The target is the HTH psq-type domain-containing protein from Actinomyces oris.

Target sequence: MATPPPQHLRQHHTRLTPVQKDEVIAVYQRGVPVGEICQRYGISKQQVSDLRNARGIPRRPRGLSDEQKRQAEQHYLAGQSCATIGRQFGVHAETVRRYLHTTGVALRPRPGAT

Starting binder sequence: GSEEFEEYKRDYKRSFSELLRKYRYLLNRYKNDPKSMSYDEYDEMLELRDLLIYLYKRFLKRAEKNKKEKGKGGKHHKHQ

The two are predicted to dock like this:
Amino acid sequence: MATPPPQHLRQHHTRLTPVQKDEVIAVYQRGVPVGEICQRYGISKQQVSDLRNARGIPRRPRGLSDEQKRQAEQHYLAGQSCATIGRQFGVHAETVRRYLHTTGVALRPRPGAT
Amino acid sequence: GSEEFEEYKRDYKRSFSELLRKYRYLLNRYKNDPKSMSYDEYDEMLELRDLLIYLYKRFLKRAEKNKKEKGKGGKHHKHQ
């Protein structure tokens, strides 16, 4: 099922419990995409932004900088996963994977497949 | 108050237990048969680890604050 849970509130003003607020901040800082956070918790992007601001957490960059691009390839060739690299740079793993694909680096199978 | 902390504690216990079960499942697979784990499952395992640590630290902070308030105020809300 690729759709958001239907039982979660579809209203943009759903209150999060204190534990849910902690969860949202934790996954945000790990680099989870805001859209996925919204789907998981039944909240709007504005609610994520408001919570982030209330906790003093700066916005994550959405793309790789030129320096991060160079380091991403180095980290990947040294064995780090795209998700680990993405968390280091504050971007989603898919952003890292897409960049590495454009460089011609042969992407490894999933961990544990080899 | 005390009722709010007890509700928070129940919610915390439920959420933490669910996440911990998932983390232990993935961790055991990683330790015993890492070749069975997809890239997404490995990433999920690391996310769960960090989330569990953060939630635990937040719980300790709230529990200490609640204990401090109960000791200072002479509150008599110790039930259930």
């Amino acid at each position: 099922m690729a759709t958001p849970p239907p039982q979660h509130l579809r209203q943009h003003h759903t209150r999060l419990t204190p534990v849910q607020k902690d969860e949202v901040i934790a996954v945000y800082q790990r680099g989870v995409p805001v859209g996925e956070i919204c789907q998981r918790y039944g909240i709007s992007k504005q609610q994520v932004s408001d919570l982030r601001n209330a906790r003093g957490i700066p916005r994550r960059p959405r793309g790789l900088s030129d320096e991060q691009k160079r380091q991403a390839e180095q980290h990947y060739l040294a064995g780090q996963s795209c998700a680990t690299i993405g968390r280091q740079f504050g971007v989603h793993a898919e952003t890292v994977r897409r960049y590495l694909h454009t460089t011609g680096v042969a992407l490894r199978p999933r961990p544990g497949a080899t | 108050g005390s009722e709010e902390f007890e509700e928070y504690k129940r919610d915390y216990k439920r959420s933490f237990s669910e996440l911990l079960r998932k983390y232990r499942y993935l961790l055991n697979r990683y330790k015993n048969d890492p070749k069975s784990m997809s890239y997404d499952e490995y990433d999920e395992m690391l996310e769960l680890r960090d989330l569990l640590i953060y939630l635990y630290k937040r719980f300790l902070k709230r529990a200490e604050k609640n204990k401090k308030e109960k000791g200072k105020g002479g509150k008599h809300h110790k039930h259930q």

All structures and outcomes here come from computed predictions rather than measurements.

## Trial 1: R58Y

Q: What does R58Y, in the binder's second helix, do to the starting design?

A: Predicted binding is reduced. Binder R58 lies against target D22 and forms a salt bridge with it, whereas the tyrosine variant cannot be placed reliably. That charge pair probably outweighs any repulsion from nearby target R55. The starting design remains the running best.

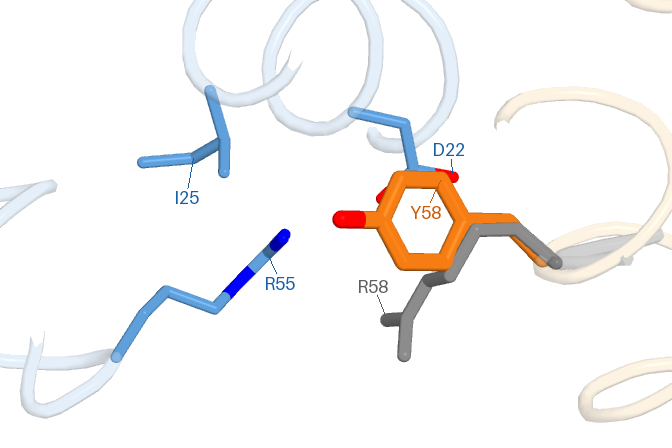
R58Y is overlaid on the earlier pose, with the old side chain gray, the new one orange and target D22, I25 and R55 blue. Here and below, any dashes link polar atoms that lie close in one sampled model; the discussion ignores those that don't recur across predictions.

## Trial 2: L19H

Q: How does L19H, in the first helix, fare?

A: It is expected to help and is carried forward. Leucine has no lasting target contact, but histidine hydrogen-bonds to target E23, plausibly giving that acid a useful polar partner. Elsewhere, binder Y39 meets target H101, binder E47 meets target V27 and binder R62 pairs with target D22, while binder Y42 leaves target P111.

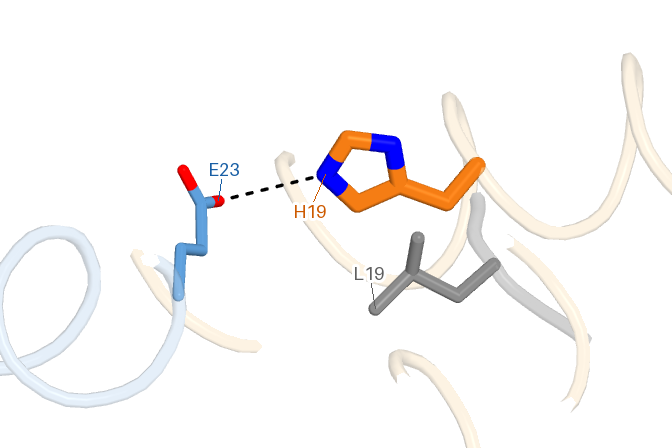
L19H is shown with target E23.

## Trial 3: D43E

Q: What if D43E lengthens an acidic side chain in the second helix?

A: Predicted binding is essentially unchanged. Binder D43 sits near the similarly charged target E94, while glutamate forms a salt bridge with target R30. The exchange looks attractive, so these contacts do not explain the lack of benefit. D43 stays.

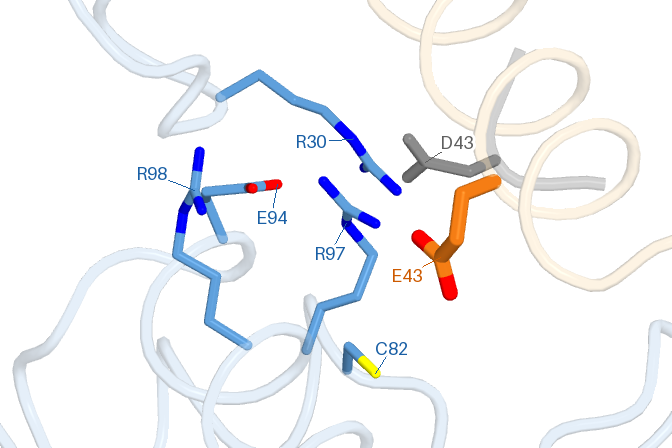
D43E appears among target R30, C82, E94, R97 and R98.

## Trial 4: D50R

Q: What follows from the charge reversal D50R in the second helix?

A: Predicted affinity decreases sharply. Binder D50 rests against target R30 in a salt bridge, and the variant has no dependable docking arrangement. Replacing an attraction with two facing positive charges is the likely cause. The mutation is dropped.

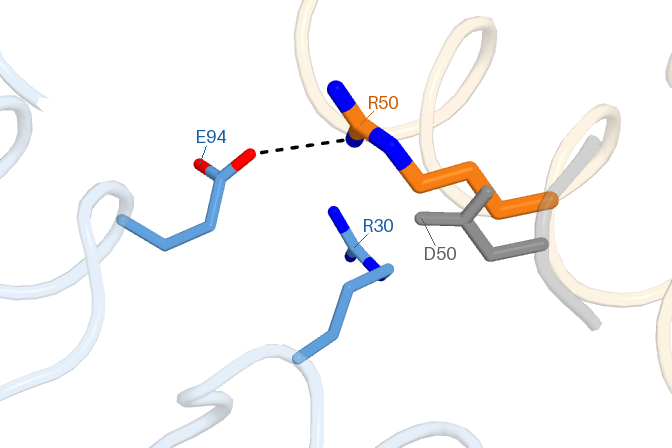
D50R is drawn with target R30 and E94.

## Trial 5: S15R

Q: How does the complex respond to S15R in the binder's first helix?

A: The mutation is predicted to stabilize the complex and joins L19H in the running best. Serine hydrogen-bonds to target E23; arginine makes a salt bridge with it and lies along target V19, Q20 and E23. Binder H19 also settles against that glutamate. Arginine seems to suit this site by offering both a positive tip and a long stem for packing.

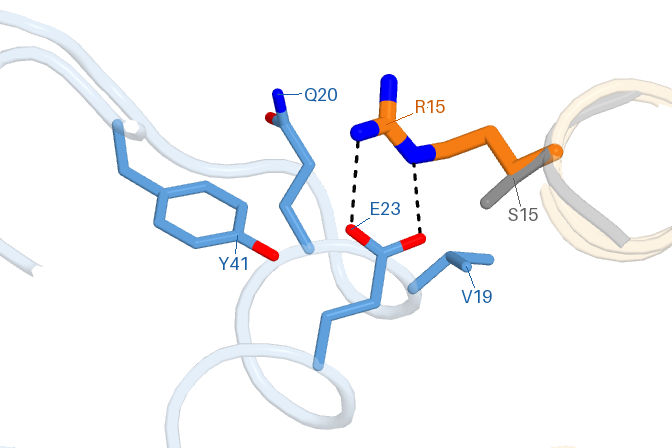
S15R is shown beside target V19, Q20, E23 and Y41.

## Trial 6: I53V

Q: Does trimming a second-helix side chain with I53V matter?

A: Predicted affinity stays about level. Neither residue keeps a contact with the target, which probably explains why one carbon makes so little difference. The running best retains I53.

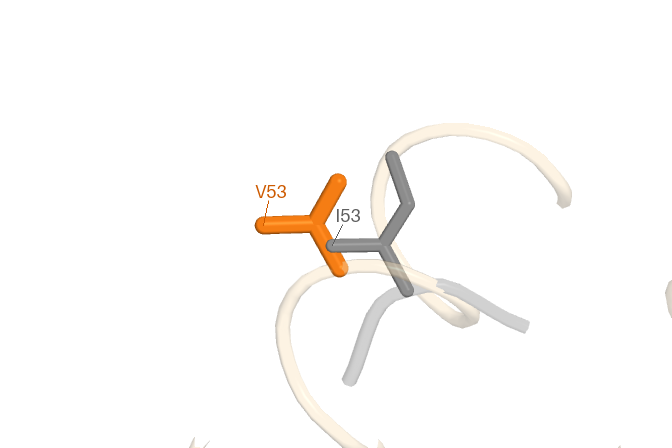
I53V is shown with no target residue near enough to draw.

## Trial 7: M37F/E47S/L51Q/Y54Q

Q: What happens with M37F/E47S/L51Q/Y54Q, one mutation in a loop and three in the second helix?

A: The set is expected to hurt badly and is discarded. Binder M37 has no regular partner, but E47 touches target V27 and R30 and pairs with target R40. Binder L51 lies against target E23, and binder Y54 covers target D22 and A26. The variant yields no trustworthy pose. Polar replacements may strip away too much packing surface, though no single mutation can be blamed.

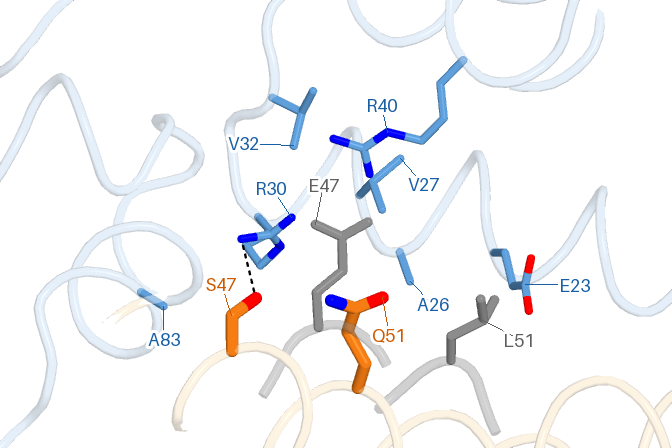
E47S/L51Q appears with target E23, A26, V27, R30, V32, R40 and A83.

## Trial 8: L51Y

Q: What does L51Y do on its own in the second helix?

A: Predicted binding is greatly reduced. Binder L51 fits against target E23, while the tyrosine version cannot be docked with confidence. A large ring with a polar tip may not fit the space that leucine occupies. L51 is kept.

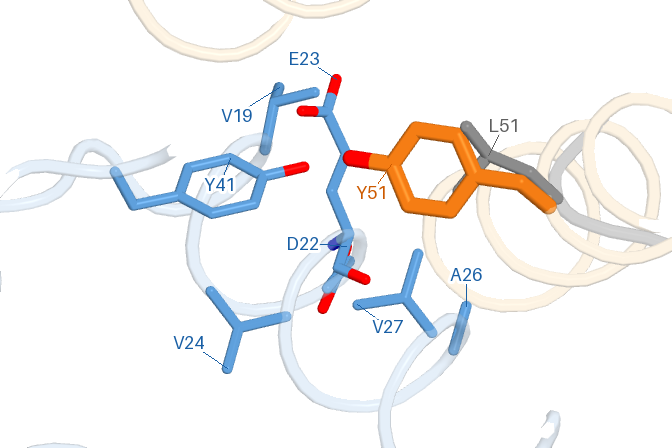
L51Y is overlaid on the earlier pose near target residues including E23, A26 and V27.

## Trial 9: Y8F/S38N/Y39E/E47Y

Q: How does Y8F/S38N/Y39E/E47Y, spanning both helices and the connecting loop, turn out?

A: It is predicted to destabilize the complex severely. Binder F8 preserves tyrosine's contacts with target P18 and V19, and N38 reaches target P111 where serine has no steady partner. Binder position 39 trades packing against target R97 and L107 for a salt bridge to target R108. Binder Y47 still touches target V27 and R30 but lacks the bridge to target R40.

The pose shifts, and binder D50 loses its packing against target R30. The losses may outweigh the gains, but the mutations cannot be judged separately here. None is kept.

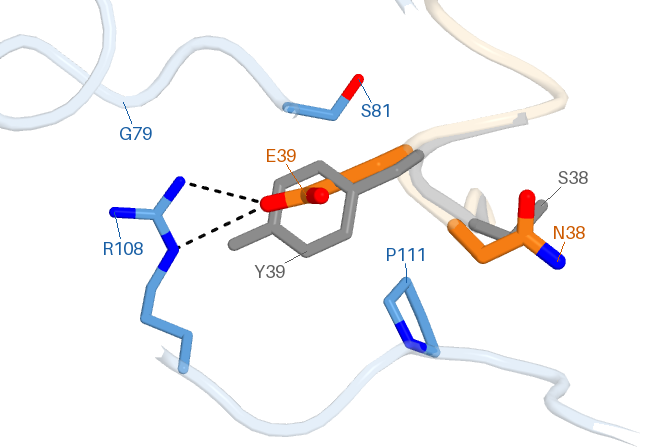
S38N/Y39E is shown with target G79, S81, R108 and P111, the old binder overlaid on the new pose.

## Trial 10: K35E/M37N/L55F/R58K

Q: What comes of K35E/M37N/L55F/R58K, split between the loop and the second helix?

A: Predicted affinity decreases steeply, so the running best stands. Neither original loop residue holds the target consistently. Binder L55, however, lies against target D22 and E23, and binder R58 pairs with target D22. The variant's placement is uncertain. Lysine preserves the charge but has less reach, and phenylalanine adds bulk, so either could disturb this patch.

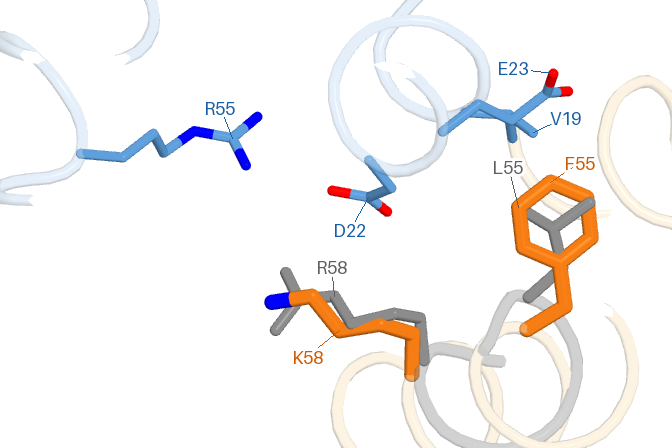
L55F/R58K is drawn with target V19, D22, E23 and R55.

## Trial 11: Y12L

Q: What is the effect of Y12L in the first helix?

A: It is expected to make little difference. Tyrosine only grazes target V19, and leucine sits more fully against it, but that extra contact apparently adds little. The binder keeps Y12.

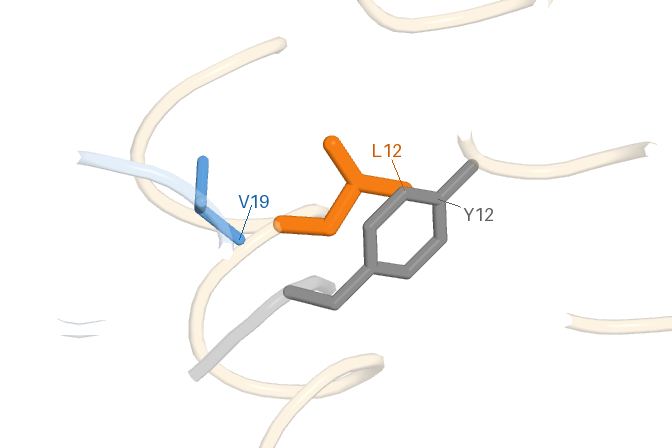
Y12L is shown next to target V19.

## Trial 12: H19K

Q: How does H19K, in the first helix, compare with the running best?

A: Predicted binding is about the same, and H19 stays. Both side chains rest against target E23, with lysine replacing the hydrogen bond by a salt bridge. Meanwhile binder R15 loses its packing against that glutamate, which may offset any gain.

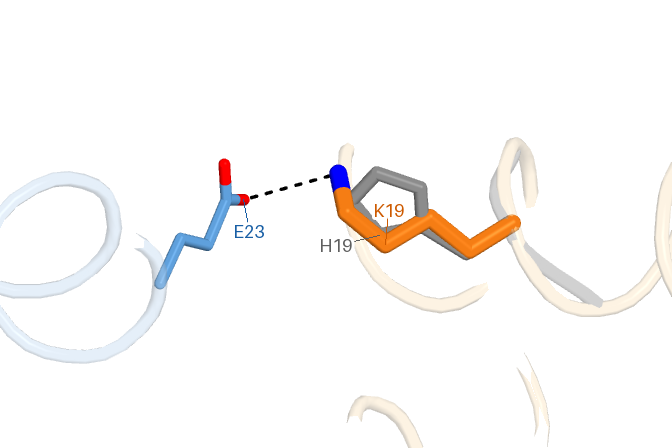
H19K appears with target E23, the old binder overlaid on the new pose.

## Trial 13: Y39Q/E47V/L51I/K78H

Q: What about Y39Q/E47V/L51I/K78H, with three mutations in the second helix and one in the tail?

A: Predicted binding is improved, and all four enter the running best. Binder Q39 contacts target H101 and L107 instead of R97 and L107. Binder V47 gives up the bridge to target R40 and only brushes its surroundings. Binder I51 keeps leucine's contact with target E23 and adds target V27, while position 78 remains without a steady partner.

The pose shifts: binder E44 now pairs with target R40, binder L46 meets target R30, and binder L55 reaches target V19. The benefit may come from this overall resettling, and no one mutation can take the credit.

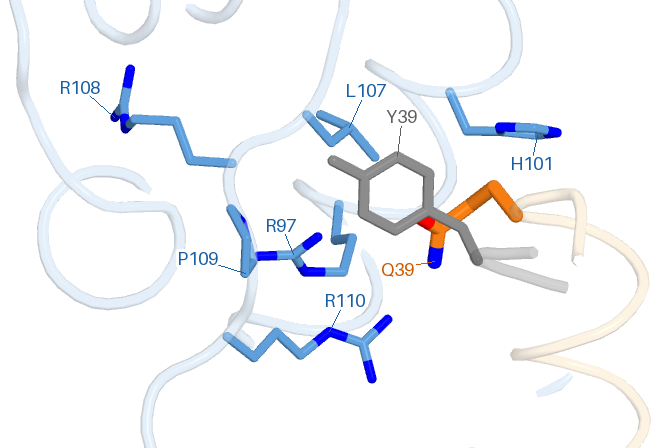
Y39Q is shown among target R97, H101, L107, R108, P109 and R110.

## Trial 14: Q39Y/D40Y/D50L/R62W

Q: Where does Q39Y/D40Y/D50L/R62W, all in the second helix, lead?

A: Predicted affinity decreases greatly, and the set is dropped. In a shifted pose, binder position 39 moves from target H101 and L107 to A93 and R110. Binder position 40 exchanges its hydrogen bond and packing with target H101 for contact with target H92. Binder L50 touches target R30 without a salt bridge, and W62 meets target P18 where arginine pairs with target D22.

Binder L46 also leaves target R30. A new hydrogen bond from binder Y8 to target D22, and relief of the repulsion between binder R49 and target R30, apparently cannot repay the lost polar pairs.

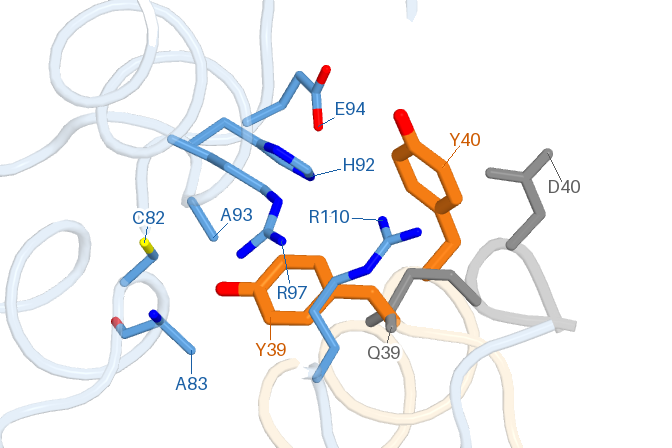
Q39Y/D40Y is drawn with target residues including H92, A93 and R110.

## Trial 15: Y8F

Q: What does Y8F do alone in the first helix?

A: Predicted binding is practically unchanged. Both rings lie against target V19, and phenylalanine also touches target P18, suggesting that the hydroxyl is dispensable. Y8 remains in the running best.

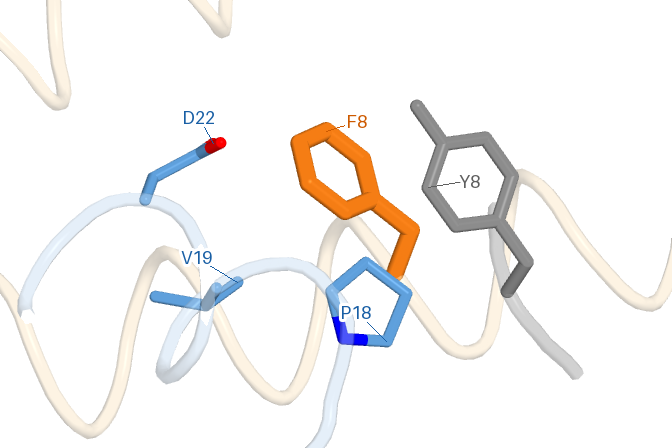
Y8F appears beside target P18, V19 and D22.

## Trial 16: L55F

Q: How does L55F fare by itself in the second helix?

A: It is predicted to destabilize the complex strongly and is not kept. Both side chains contact target V19, D22 and E23. Binder Y54 gains a hydrogen bond to target R55, but binder D11 and R15 lose packing against target T17 and Q20, respectively. The larger ring may loosen the first helix's fit, although these modest changes do not fully explain so large a loss.

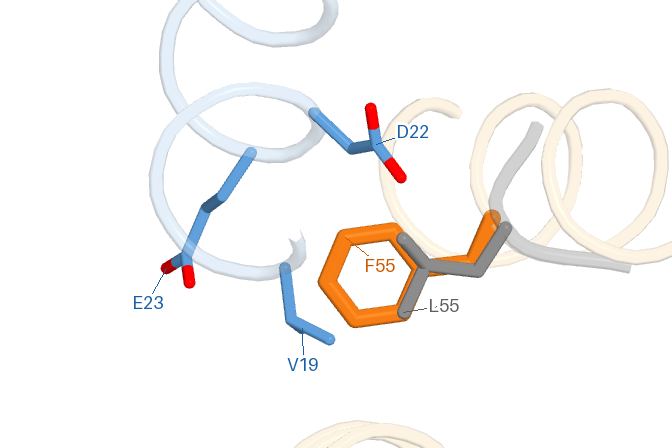
L55F is shown with target V19, D22 and E23.

## The resulting design

The overall best carries S15R/L19H/Y39Q/E47V/L51I/K78H. Its predicted binding is greatly improved over the start, and its interface is modelled with confidence.

Final binder sequence: GSEEFEEYKRDYKRRFSEHLRKYRYLLNRYKNDPKSMSQDEYDEMLVLRDILIYLYKRFLKRAEKNKKEKGKGGKHHHHQ

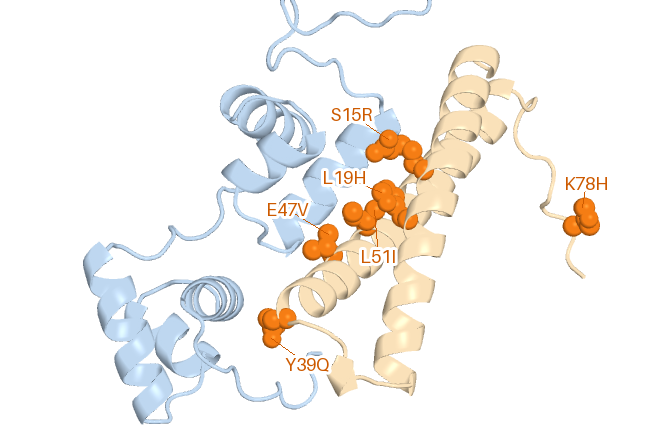
The final complex shows the target in pale blue, the binder in pale orange and the side chains changed from the start as orange spheres.

On the binder's first helix, the predictions favor positive or hydrogen-bonding partners for target E23: arginine at 15 and histidine or lysine at 19. Either tyrosine or phenylalanine at 8 covers target V19, while binder D11 hydrogen-bonds to target T17.

On the second helix, they favor aliphatic side chains at 51 and 55, beside binder Y54, against the target surface from V19 to V27. Complementary charges flank this patch: binder R58 and R62 pair with target D22, and binder D50, E44 and D43 with target R30, R40 and R110, respectively. Binder Q39 and D40 meet target H101. Single mutations support keeping D50 and R58 most directly, while the other pairs are read from the modelled structure. The predictions argue against reversing the charge at 50, and against aromatic rings at 51, 55 or 58.